Nanobody variants against the BRCT domain of Rhodococcus jostii DNA ligase

The target is the BRCT domain of DNA ligase from Rhodococcus jostii. The site consists mostly of loops, including the C-terminal tail, with neighbouring parts of helices and strands.

Target sequence: SIPRNLEGLSIVVTGSLETFSRDQAKEAILIRGGKAAGSVSKKTAFVVVGESPGSKHDKAVELGVPVLDEDGFRRLLEGGPDAVAESGV

Starting nanobody: EVQLVESGGGVVQPGRSLRLSCAASGFELEYAYMHWVRQAPGKGLEWIGNILNIGYTSYNPSLKSLVTISRDDSTNTLYLQMNSLRAEDTAIYYCARANYYYTRGPGALEYWGKGTLVTVSS

Computed backbone of the complex, before any changes:
């Protein structure tokens, strides 16, 4: 009964998250219909950045892919892209 | 250089529909996160919605039944379709490109157009 609110979205997780292991983060994405990708591309919807994120974070900035912190990742899991879409205007 | 030019505004009667355009240059819309925002006279900015690089759209819940965001990658043009317009929809409408870094607050939208005025009046 977990909603598939990430259906069709490719998400990259990089660095160390505080409350998710790498496998837990991948599982959370997969059960919601998303793809837990290993590399950042122009078709990546979000990059989730933890501690010491390295080159994948740099690639996200270069390509213009939105970067989420762990709190943003939780919102994404709970409410899908709508939950992180709002601008701060 | 990045430029955004909105068009399609004007005076319309209540209950009518209107489609706004945003012509982008200096970057490809297909790889950008784009937003529509409006500002009614004497009011603050109101977020309308966005479209992700992959085409997924999200909307302000209070407007979601009245608006649709789309884009045409071949002409590098973003659209805002507005239906059942009301006097309260009178505003300057802006398209904007999101900052590539995750931020919330005033810095989230990096590049803005000059806006196009929509006046809904009988």

All structures and effects on binding are computed from a model's assessment of the interface, not measured. Numbering is sequential along each chain, and residues belong to the nanobody unless marked as the target's. Each design is compared with the parent sequence, the best one so far.

1. Y56P and Y101W replace a CDR2 tyrosine resting on target P81 and a CDR3 tyrosine against target V61. Predicted binding is greatly reduced. The complex can no longer be modelled reliably. Proline may distort CDR2, or tryptophan may fit poorly, but their effects cannot be separated.

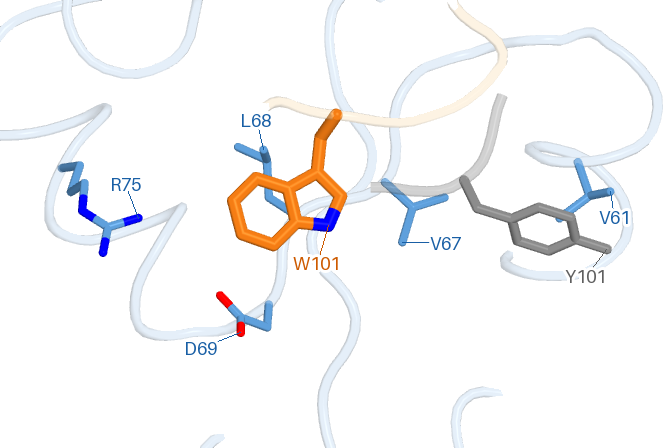
Y101W overlaid on the parent pose, with the old side chain gray, the new one orange, and target V61, V67 and L68 blue. Each close-up shows one of several predicted models, with close polar atoms joined by dashes; the discussion ignores those that don't recur across predictions.

2. Y100P changes a CDR3 residue lying against target G64. It is predicted to be tolerated, and the parent sequence stays. Proline keeps that contact and adds a backbone hydrogen bond to target V67, while Y102 leaves target L68, so the changes may cancel.

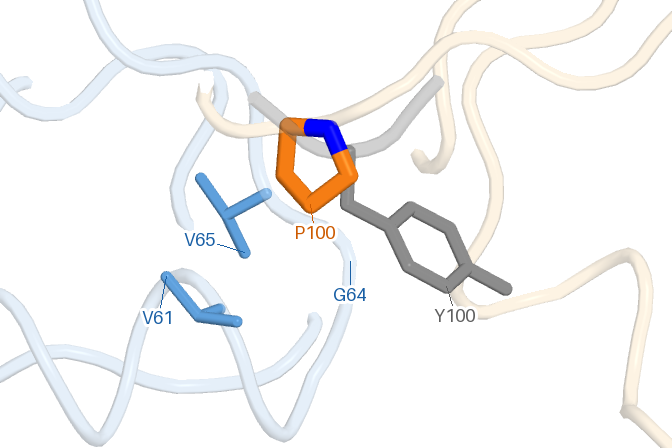
Y100P beside target V61, G64 and V65.

3. Y33I alters the CDR1 contact with target P66, and G107Y replaces a CDR3 glycine with no lasting contact. The result is a large predicted gain, and both are carried forward. I33 still meets target P66, and Y107 forms a main-chain hydrogen bond with target G88. E30 gains a salt bridge to target K42, Y31 reaches target L63, and N53 trades its bond to target K42 for contact with target G64. Closer fit along the loops and tail may explain the gain, though neither mutation can be credited alone.

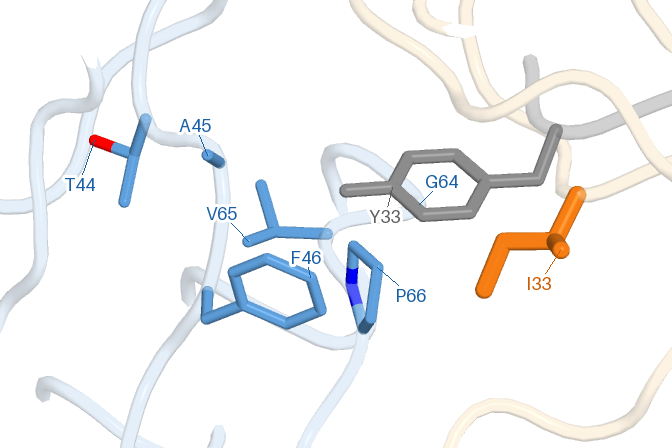
Y33I near target F46, G64 and P66.

4. S58G removes a CDR2 hydroxyl bonded to target D82, while T103V changes a CDR3 residue touching target D69. The design comes out far behind in the prediction. The nanobody shifts: G58 only grazes target A85 and E86, and V103 meets target G72. New contacts, including L52 with target A85, apparently fail to offset losses that include the E30 salt bridge.

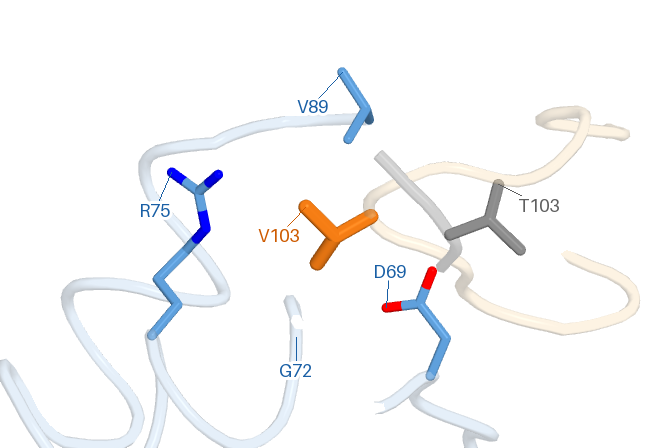
T103V with target D69, G72 and R75.

5. N53D changes a CDR2 amide that bonds to the backbone of target T44 and lies against target G64 and V65. It is predicted to be severely damaging. No dependable pose emerges. Aspartate is similar in size but charged and unable to donate a side-chain hydrogen bond, probably a poor match for backbone carbonyls.

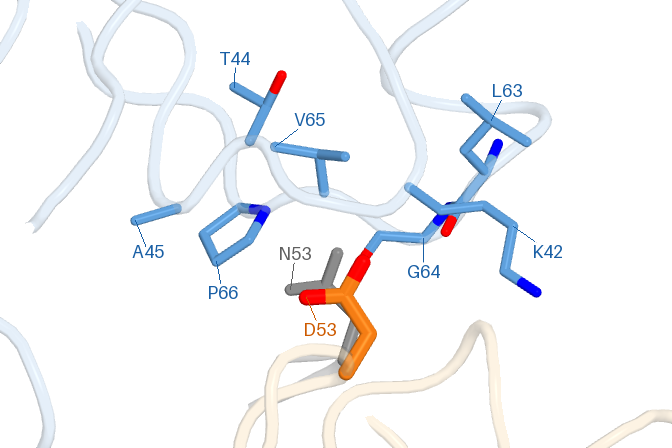
N53D overlaid on the parent pose, near target T44, G64 and V65.

6. S58G, now alone, removes the side chain bonded to target D82. The predicted effect is strongly negative. The nanobody's placement becomes uncertain, suggesting that this hydrogen bond is an anchor. S58G could therefore account for the loss in design 4 without T103V.

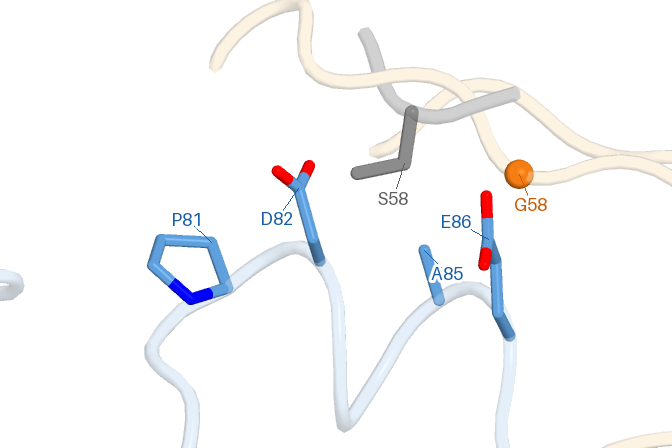
S58G beside target P81, D82 and A85.

7. N53W puts an indole where the amide meets target T44, G64 and V65. A large predicted loss follows. The model settles on no clear arrangement, possibly because tryptophan is too bulky to reproduce the amide's bond to the loop.

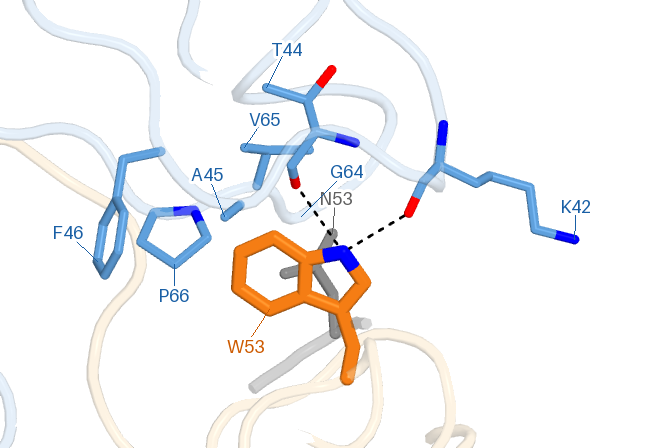
N53W among target T44, G64, V65 and P66.

8. I54T replaces a CDR2 contact with target K43 and A45. Y102T replaces a CDR3 residue that covers target L68, hydrogen-bonds to target R75 and pairs with the backbone of target V67. Predicted binding is sharply reduced. There is no trustworthy pose to inspect, but either threonine may offer too little nonpolar surface.

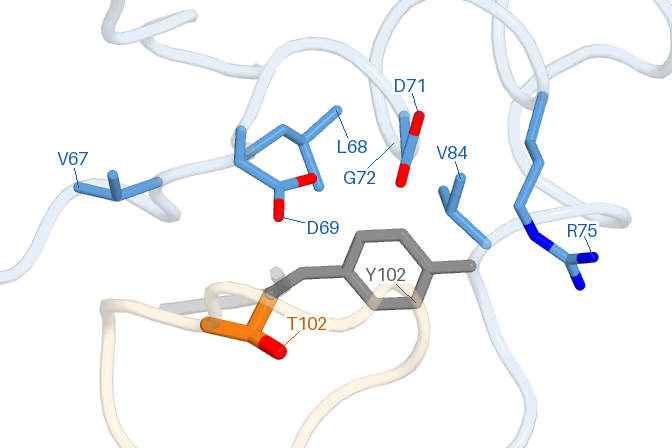
Y102T with target V67, L68, R75 and V84.

9. Y100P returns in a parent sequence where Y100 touches target V61 and G64 and already bonds to the backbone of target V67. It is predicted to be advantageous and is kept. Proline retains the bond but not the packing, so contacts do not explain the gain. It may stiffen a suitable CDR3 conformation, a benefit that design 2 suggests depends on the surrounding sequence.

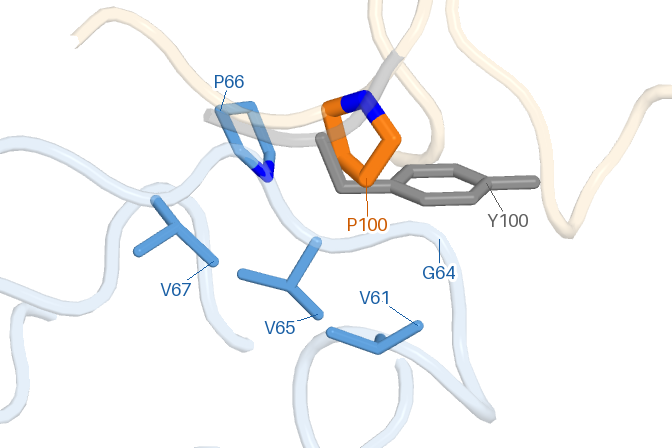
Y100P near target V61, G64 and V67.

10. S58N enlarges the side chain that bonds to target D82. The design falls far behind in the prediction. Asparagine rests on target P81 and A85 but loses the bond. Taken with the glycine result, this suggests that serine's short hydroxyl has the reach this spot needs.

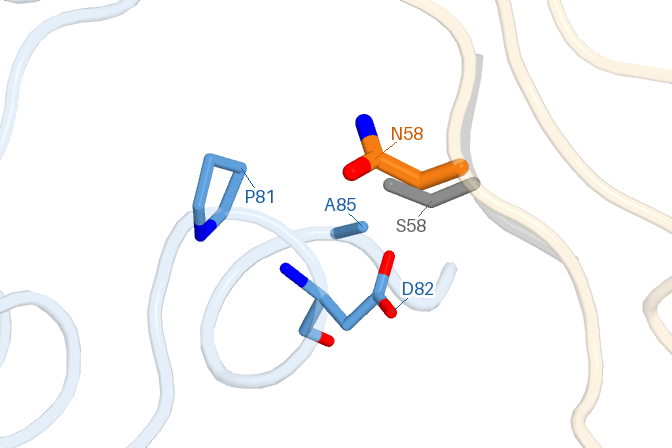
S58N with target P81, D82 and A85.

11. L52Q changes a CDR2 leucine against target F46 and P66. Y107I changes a residue that touches target A85 and bonds to the backbone of target E86 and G88. The predicted effect is negative. Q52 loses target P66, while the I107 backbone bonds to target S87 in place of target E86. Polarity on a hydrophobic patch, loss of the aromatic ring, or both may be responsible.

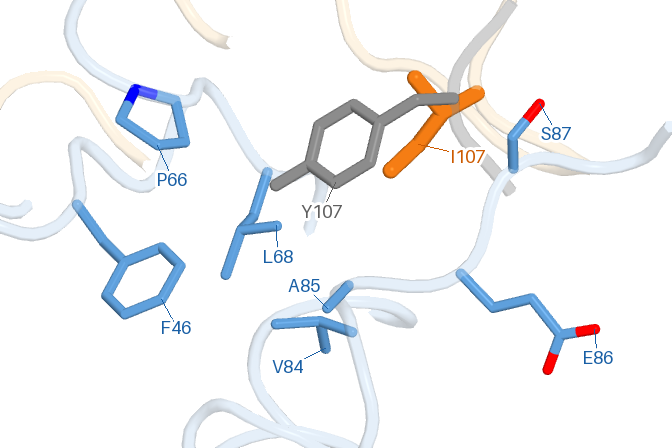
Y107I beside target A85, E86 and S87.

12. P106G removes a CDR3 ring lying against target S87 and G88. Predicted binding is improved, and the mutation joins the parent sequence. Glycine only brushes the tail, but neighbouring G105 gains a backbone hydrogen bond with target G88. Added flexibility probably lets the two main chains align.

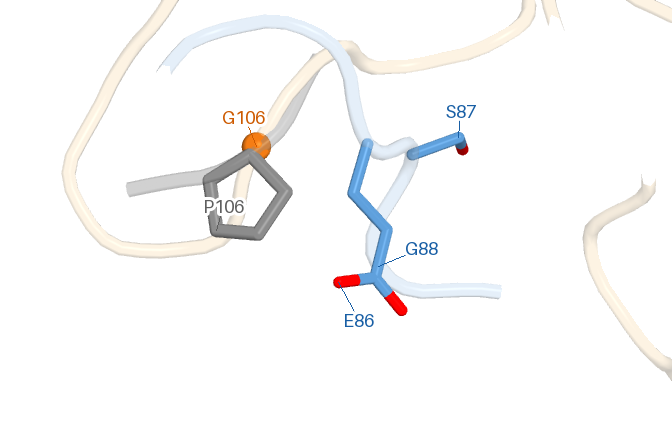
P106G alongside target E86, S87 and G88.

13. I54V shortens the side chain touching target K43 and A45. Predicted binding is unchanged, and I54 stays. Valine keeps both contacts, and Y102 gains a hydrogen bond to target R75. The smaller branched hydrophobe appears sufficient.

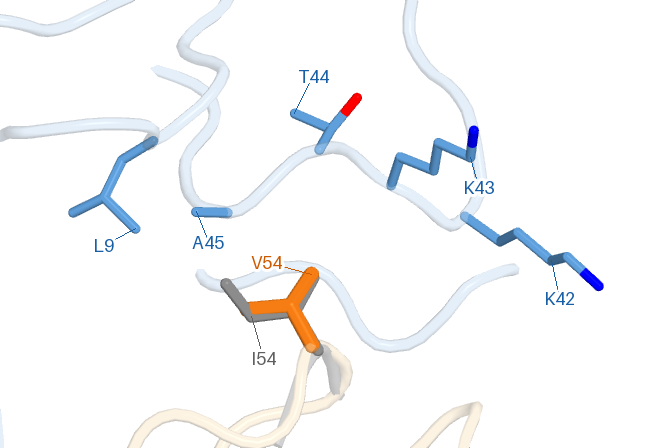
I54V near target K43, T44 and A45.

14. Y102M replaces a tyrosine now covering target L68 and V84, with its backbone bonded to target V67. The change is predicted to be tolerated but is not adopted. Methionine preserves these interactions, and H35 meets target S87. Nonpolar bulk seems to matter more here than the hydroxyl.

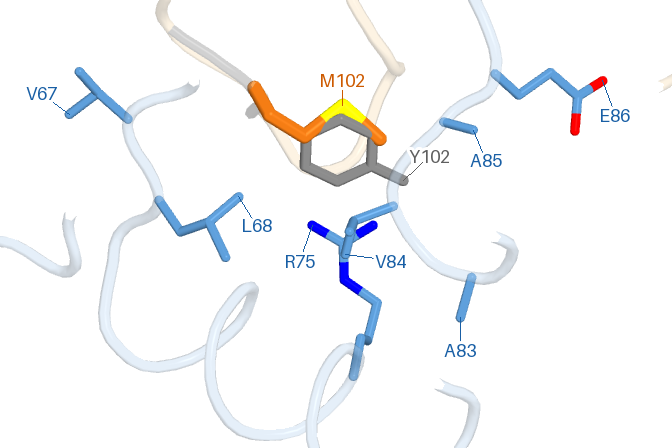
Y102M with target V67, L68 and V84.

15. T103S trims a residue that only skims target R75. The design comes out level in the prediction, leaving the parent sequence in place. Serine makes no persistent contact, while Y102 bonds to the backbone of target A83. The threonine methyl probably contributes little.

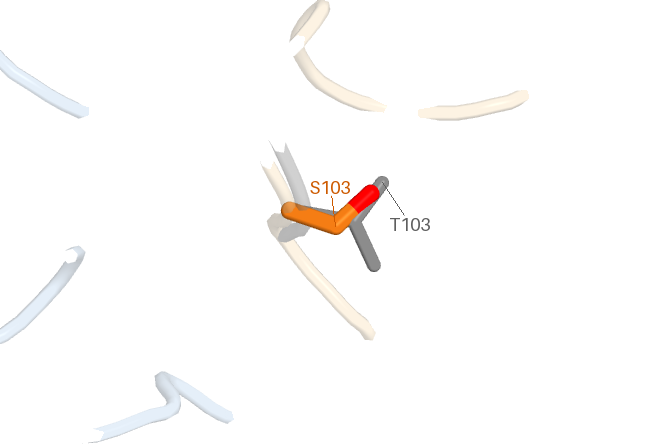
T103S, with no target residue close enough to be drawn.

16. N53Y substitutes a phenol for the amide bonded to target T44 and nestled against target G64 and V65. The outcome is a predicted loss. Tyrosine bonds to the backbone of target S41, K42 and T44, but I54 loses target K43. The added bonds do not explain the result; as with tryptophan, bulk may disturb the fit.

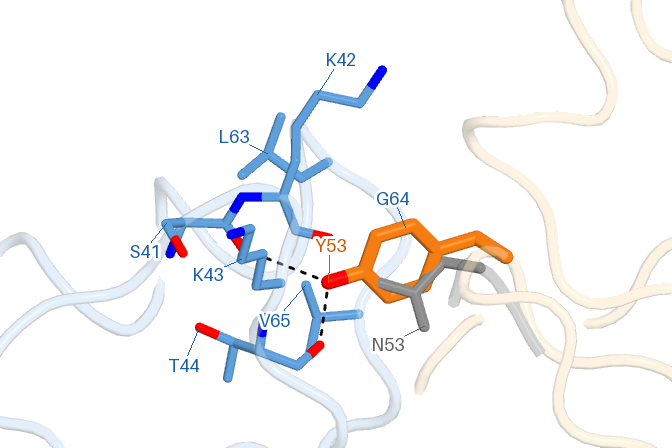
N53Y beside target S41, K42, K43 and T44.

17. Y101L replaces a ring against target V61 and V67, and Y107T changes a residue touching target A85, with backbone bonds to target E86 and S87. Together they are predicted to be damaging. Leucine keeps both contacts, whereas threonine only grazes the tail. This points toward position 107, although neither mutation is tested alone.

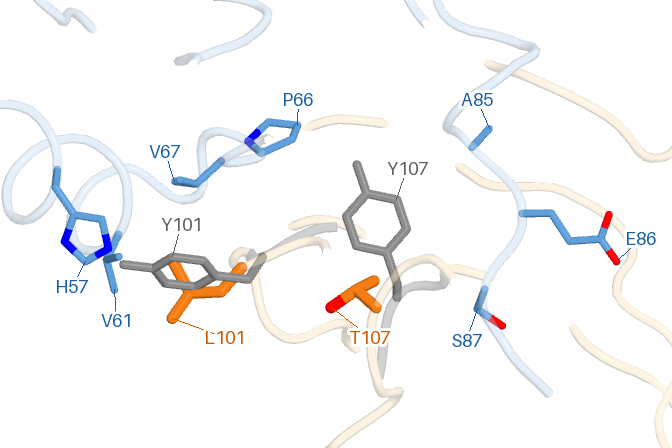
Y107T and Y101L with target V61, V67, A85, E86 and S87.

Design 12 is the best overall. It carries Y33I, Y100P, P106G and G107Y, has a confidently modelled interface, and comes out far ahead of the start in the prediction.

Final sequence: EVQLVESGGGVVQPGRSLRLSCAASGFELEYAIMHWVRQAPGKGLEWIGNILNIGYTSYNPSLKSLVTISRDDSTNTLYLQMNSLRAEDTAIYYCARANPYYTRGGYALEYWGKGTLVTVSS

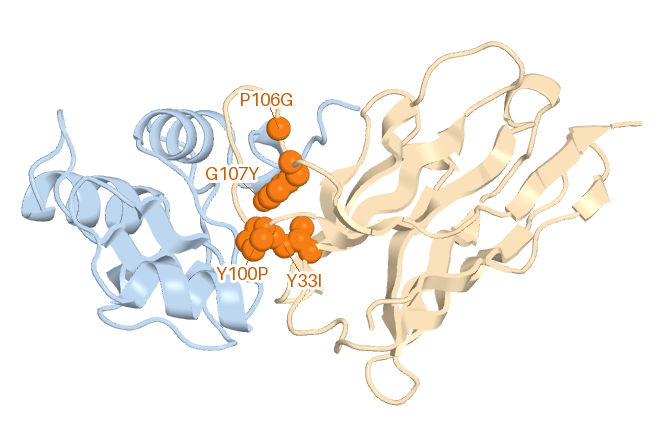
The final complex, with the target pale blue, the nanobody pale orange and side chains that differ from the start as orange spheres.

The predictions favor small, neutral hydrogen-bonding side chains in CDR2: N53 for the backbone of target T44, and S58 for target D82. Around them they favor nonpolar packing, with I33 and L52 on target P66, isoleucine or valine at 54, and tyrosine or methionine at 102 over target L68 and V84. In CDR3 they favor main-chain pairing, with P100 and Y102 along target V67, and G105 and Y107, flanking a flexible G106, along the tail. Framework V37, L45, W47 and W112 also contact the tail but remain untested.

The clearest substitutions to avoid, by prediction, are aspartate or large aromatics at 53 and glycine or asparagine at 58. Proline at 56, glutamine at 52, threonine at 54 or 102, and replacements for Y101 or Y107 are also suspect, though each is seen only in a paired mutation.